Researcher: Which surface of the target does the binder cover?

Modeller: Mostly a patch of strands, with neighbouring loops and a bit of helix, on a CheW-like domain containing protein from an unclassified Picosynechococcus. The 87-residue minibinder lays its first helix across it. Every structure and binding verdict here is computed, not measured.

Researcher: The target sequence is MPIVTTEVDYFRAQLYPPREHQPLAKTKLLVPLQDIAEVVTIQRQDICPIPGVAPGILGVANQRGQLIWIMDLCEIRGDEAASKRLNPQEKLTIMLLQQAQGQVGCVVAQLQGIVSLDLQQGQKIEAQWQTFYPFCDRQLSEGEDWAFLLDIMQLFEYLQMG

The binder starts as MKKKIRSRLLYQQLLVLAANIQLIDSRLKKYDGSEELKKEFKESMEDIIEEFKALRDSSDDYDEELSKEIEKILKKKNELEEKLIKK

Predicted structure:
Amino acid sequence: MPIVTTEVDYFRAQLYPPREHQPLAKTKLLVPLQDIAEVVTIQRQDICPIPGVAPGILGVANQRGQLIWIMDLCEIRGDEAASKRLNPQEKLTIMLLQQAQGQVGCVVAQLQGIVSLDLQQGQKIEAQWQTFYPFCDRQLSEGEDWAFLLDIMQLFEYLQMG
Amino acid sequence: MKKKIRSRLLYQQLLVLAANIQLIDSRLKKYDGSEELKKEFKESMEDIIEEFKALRDSSDDYDEELSKEIEKILKKKNELEEKLIKK
């Protein structure tokens, strides 16, 4: 019987920093690969704002005939979304997250590739980080930095309220 | 349009294509042989091939770093196509 491993593949991405020039400006997000349908680019002007939505929701975009909600986690943590400072023609990099039959787009600043990590080597996210990394329950040490594990169940529950 | 700005847009498109290839490669490791998953893989590969053709058609410059990254992605794409055929 082979040794059971708990390694999980994650796509590593960097969020836009909370504020320019912060000492902790490296904001690494880990998203389980099984939670990602694809990665796309969308021009900022092609995201249609919707009045009355919850914080962090930029609006909807038409992705090949499907309307998809687009989120920016920077806005949920109380910062002005860095993606909103872009010119309307500039493209945002969007991870399309999926659960069951629904998709939502999550804005990232940089794609950093795939890593395999032992699920048991993370720790519960510390309180000092919870407000900066919403929807993340765990943090993992990766070299000299922390990376924060996104729990898309919380993200989709947040969207169901809208 | 300045050459540097166009090169950055092409690099962004290339990184997105590379990310999607990595996602498909990871899913193939968990492929259970079902015909529905095989269909999904084929459709995803066709989408990637279309995006790659569009990138190549718009990449009429002599950027050596871009060319190196394109070659890496083409090699990975070919490897995925071979894996899909064998499964």

What happens when binder Ser67, in helix 3 with no lasting target contact, changes to Asp?

Modeller: This substitution is predicted to improve binding, and the mutant becomes the baseline. Asp67 makes no steady contact either, but binder Gln13 gains a hydrogen bond to target Thr41. Any benefit is probably indirect.

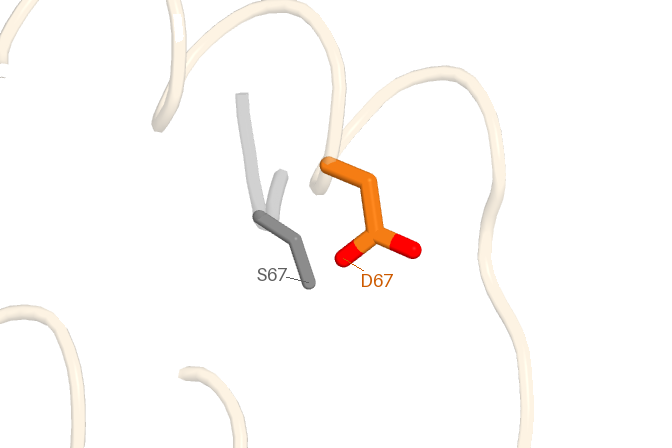
Ser67 to Asp, with the old side chain gray and the new one orange; target residues, blue in these close-ups, are too distant to appear. These views use one predicted model apiece and draw its polar contacts as dashes; the text follows the consensus of the predictions, so the two can differ.

Researcher: What about Arg8 to Gln together with Val16 to Ala? Arg8 forms a salt bridge with target Glu90, and Val16 rests against target Val39.

Modeller: The pair is predicted to impair binding severely, so the baseline stays. The mutant has no reliable placement on the target. Gln lacks the positive charge and Ala offers less hydrophobic surface, but either loss, or both, could be responsible.

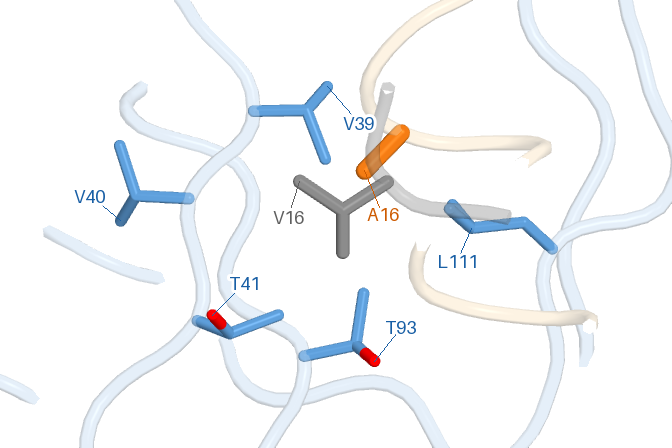
Val16 to Ala, with target Val39, Val40, Thr41, Thr93 and Leu111.

Researcher: And Leu74 to Ala, at a helix 3 position with no steady hold on the target?

Modeller: That is predicted to improve binding greatly, and it is carried forward. Ala74 also stays off the target, so contacts don't explain the gain. A smaller side chain may let the binder's own helices settle differently.

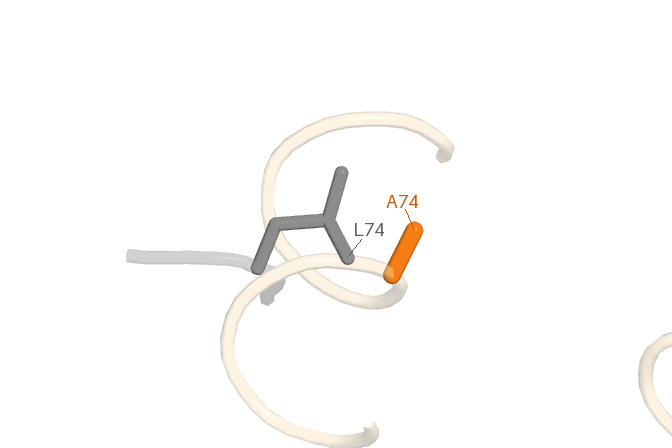
Leu74 to Ala, with no target residue near enough to show.

Researcher: Binder Asn20 lies against target Val39 and hydrogen-bonds to its backbone. How does Asn20 to Ser fare?

Modeller: It is predicted to impair binding sharply, and Asn stays. No dependable binding arrangement emerges. Ser can form hydrogen bonds, but is probably too short to reach that backbone.

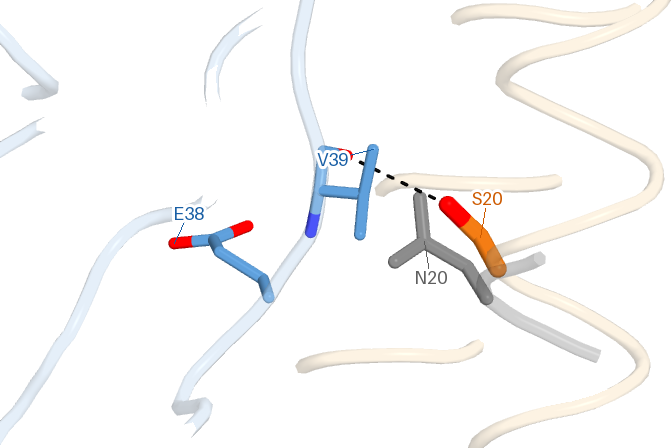
Asn20 to Ser, beside target Glu38 and Val39.

Researcher: Binder Gln12 touches target Thr41 and Lys91, and hydrogen-bonds to Thr93 and the Lys91 backbone. What does Gln12 to Asp do?

Modeller: The mutant is set aside, as the change is predicted to impair binding heavily. Asp12 holds no steady contact, the binder shifts, and its Leu9 leaves target Glu90. Asp is shorter and cannot donate hydrogen bonds as an amide does, which likely undoes this network.

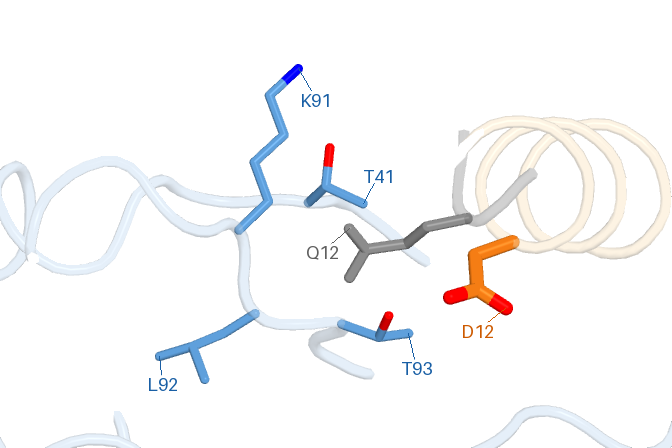
Gln12 to Asp, with target Thr41, Lys91, Leu92 and Thr93.

Researcher: Binder Ala19 nestles against target Phe11 and Val39. What of Ala19 to Leu?

Modeller: Leu is predicted to impair binding by a wide margin, so Ala remains. It touches target Phe11, Leu111 and Gly113, but binder Leu9 loses Glu90, Gln12 no longer rests on Lys91, and Arg27 loses its bond to the Ile36 backbone. The extra bulk seems to unseat the helix on both sides.

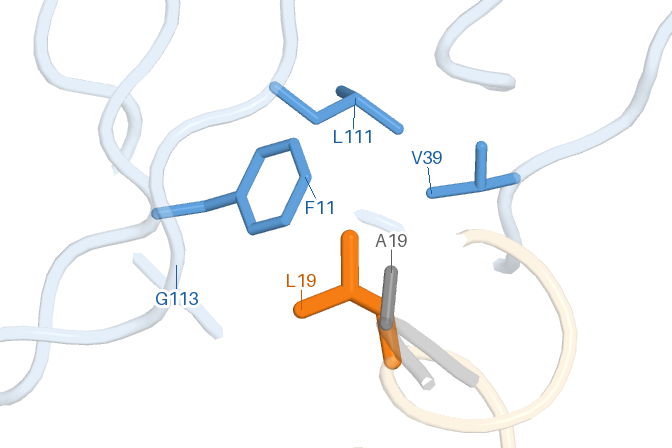
Ala19 to Leu, among target Phe11, Val39, Leu111 and Gly113.

Researcher: What if binder Asn20, with its backbone bond and contact at target Val39, changes to Gln?

Modeller: This is predicted to impair binding drastically, and the baseline holds. The mutant cannot be placed with confidence. Gln keeps the amide but carries it farther out. Taken with Ser, this suggests the site needs Asn's particular reach.

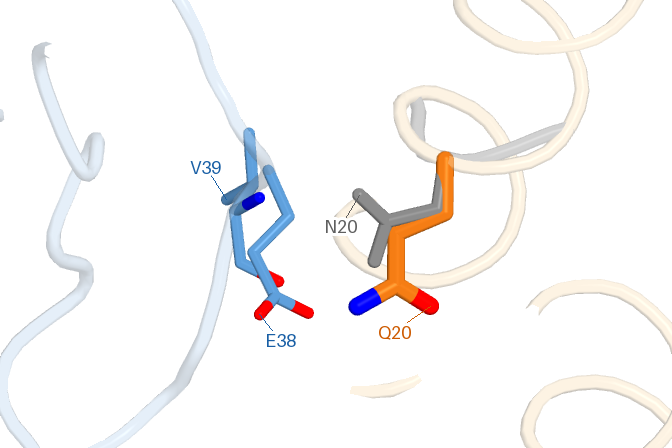
Asn20 to Gln, overlaid on the earlier design's pose, near target Glu38 and Val39.

Researcher: Binder Leu9 leans on target Glu90. How does Leu9 to Ile compare?

Modeller: It is predicted to leave binding about the same, so Leu stays. Ile9 touches target Gln89 and Glu90, while binder Ala19 loses Val39. This loop appears to accept either shape at that size.

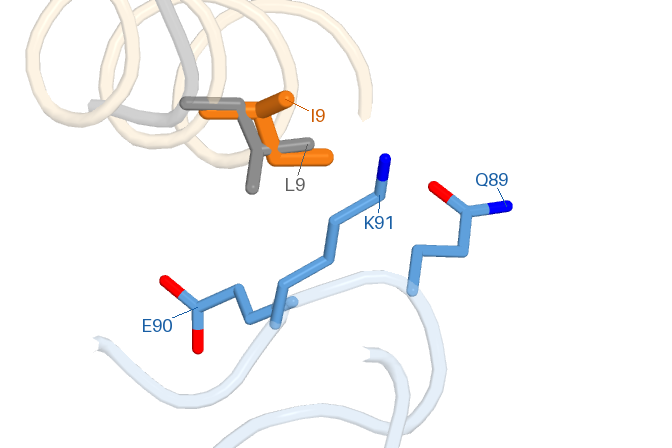
Leu9 to Ile, by target Gln89, Glu90 and Lys91.

Researcher: And Leu9 to Ala, at that same contact with target Glu90?

Modeller: Ala is predicted to impair binding and is not kept. It has no lasting contact with the target. Since Ile is tolerated, the position probably needs enough bulk to reach the loop.

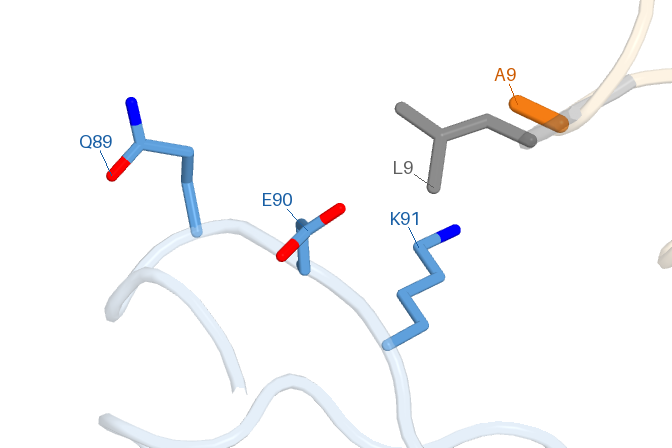
Leu9 to Ala, by target Gln89, Glu90 and Lys91.

Researcher: Binder Arg27 hydrogen-bonds to the backbone of target Ile36 and Ala37. What comes of Arg27 to Trp?

Modeller: The baseline stands, because Trp is predicted to impair binding profoundly. The binder's position becomes uncertain. Arg's flexible chain and spread of donors suit backbone carbonyls, an arrangement a rigid indole is unlikely to reproduce.

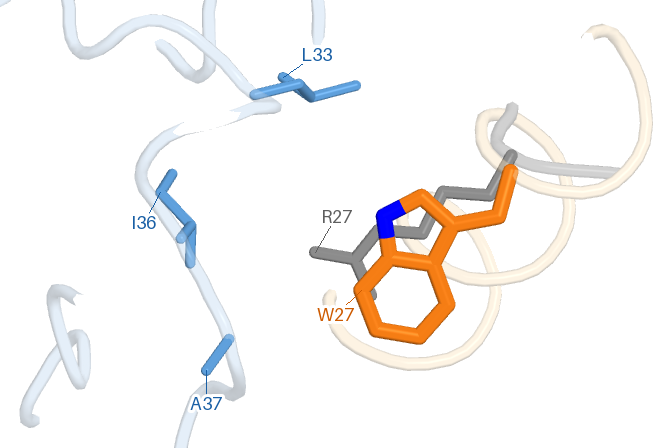
Arg27 to Trp, near target Leu33, Ile36 and Ala37.

Researcher: Take Val16 to Ile with Leu23 to Met. Val16 contacts target Val39, while Leu23 sits among target Phe11, Leu33, Ile36 and Glu38.

Modeller: Together they are predicted to impair binding severely, and neither is kept. No trustworthy complex results. Both preserve hydrophobic character, so shape may matter, though the effect can't be assigned to either position.

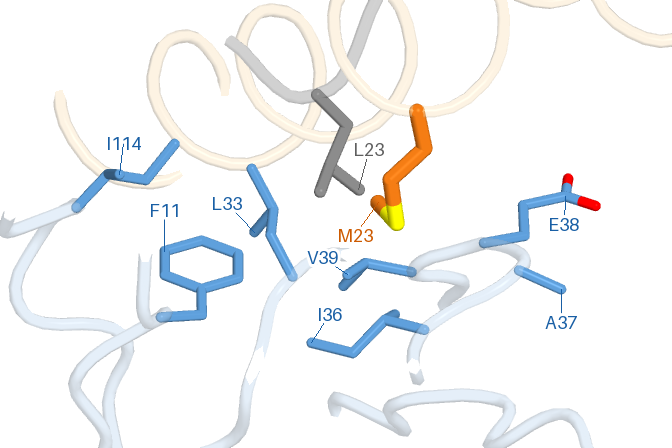
Leu23 to Met, with target residues including Phe11, Leu33, Ile36 and Glu38.

Researcher: How about Leu15 to Glu with Leu17 to Ile? Leu15 only grazes target Leu111, and Leu17 has no steady target contact.

Modeller: This combination is predicted to improve binding and becomes the baseline. Glu15 lies against target Leu111 and hydrogen-bonds to its backbone. Ile17 stays off the target, and binder Ala19 loses Val39. A carboxylate accepting a bond from a backbone NH is a plausible explanation, but neither substitution appears alone.

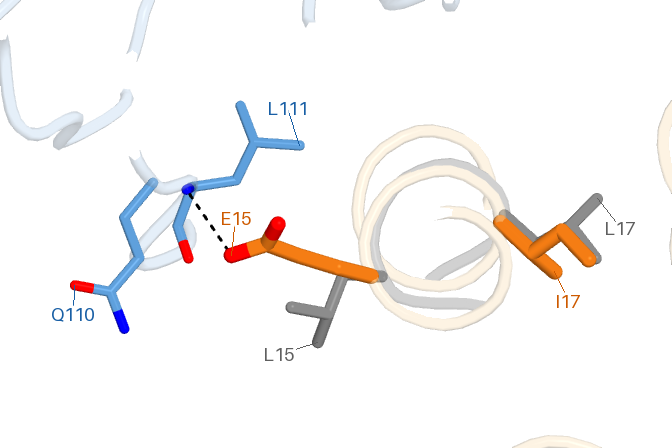
Leu15 to Glu and Leu17 to Ile, with target Gln110 and Leu111.

Researcher: Binder Gln22 rests on target Ile114. What does Gln22 to Leu give?

Modeller: It is predicted to impair binding, so Gln remains. Leu22 still touches Ile114, and binder Ala19 regains Val39, so the contacts offer no clear reason. Perhaps a partly exposed site suits a polar tip.

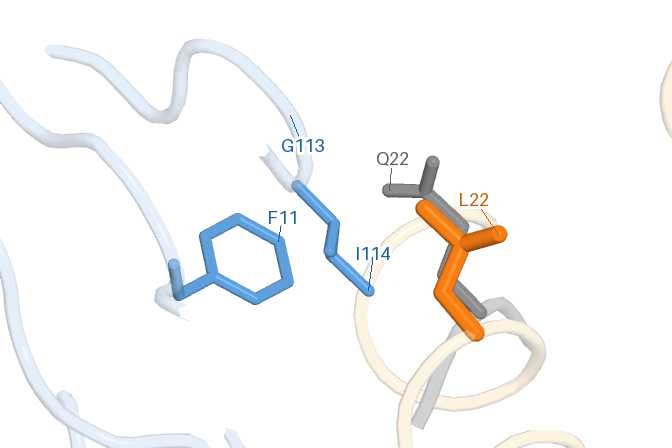
Gln22 to Leu, near target Phe11, Gly113 and Ile114.

Researcher: And binder Gln13 to Leu? In the current baseline, Gln13 has no persistent target contact.

Modeller: We keep Gln, since Leu is predicted to impair binding. Leu13 makes no steady contact, and binder Ala19 again picks up target Val39. That doesn't account for the result, though Gln's earlier bond to target Thr41 hints that polarity is useful here.

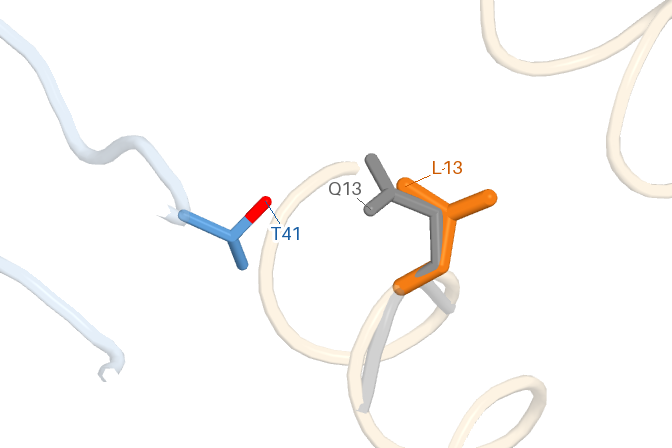
Gln13 to Leu, near target Thr41.

Researcher: In helix 2, binder Asp47 forms a salt bridge with target Arg64. What about Asp47 to Asn?

Modeller: Binding is predicted to be essentially unchanged, and the baseline keeps Asp. Asn47 only brushes Arg64, which suggests that this salt bridge contributes little.

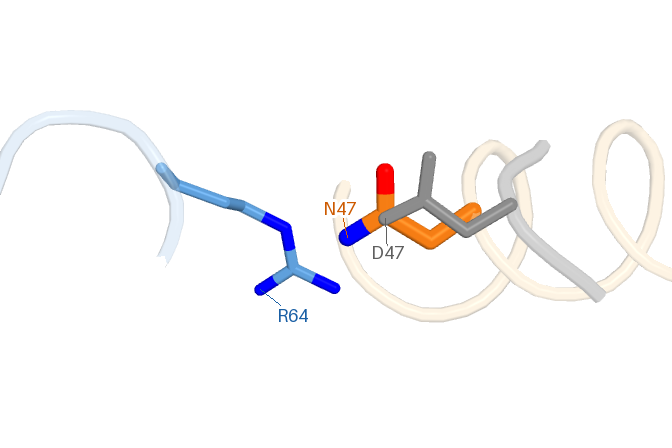
Asp47 to Asn, beside target Arg64.

Researcher: Which design comes out best overall?

Modeller: The one carrying Leu15 to Glu, Leu17 to Ile, Ser67 to Asp and Leu74 to Ala. Its interface is modelled with confidence, and the substitutions together are predicted to improve binding greatly over the start.

Its sequence is MKKKIRSRLLYQQLEVIAANIQLIDSRLKKYDGSEELKKEFKESMEDIIEEFKALRDSSDDYDEELDKEIEKIAKKKNELEEKLIKK

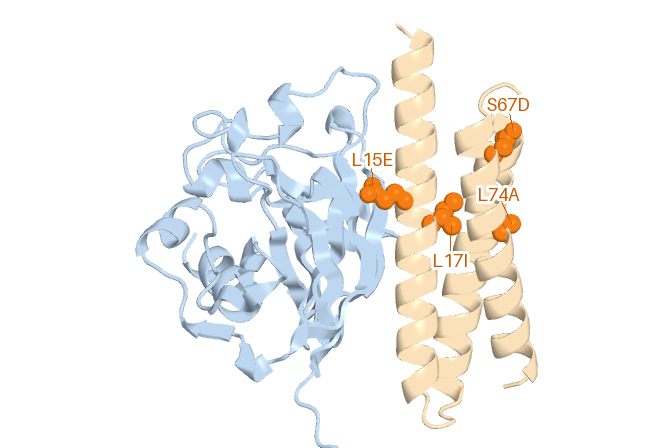
The final complex, with the target pale blue, the binder pale orange and side chains that differ from the start as orange spheres.

Researcher: So what does this target want from a binder?

Modeller: The predictions favor a closely seated helix with well-placed hydrogen bonds to the target's backbone: binder Gln12 to target Lys91, Asn20 to Val39, and Arg27 to Ile36 and Ala37. They also favor a small residue at binder position 19, Leu or Ile at 9, and Gln over Leu at 13 and 22.

Binder Arg8, Val16 and Leu23 look worth keeping, as does Glu15 with Ile17, though that evidence comes only from paired substitutions. Away from the interface, Asp67 and Ala74 are favored, while the charge at 47 seems optional. The changes to avoid are crowding position 19, trimming position 9, and altering the reach or donor groups at 12, 20 and 27.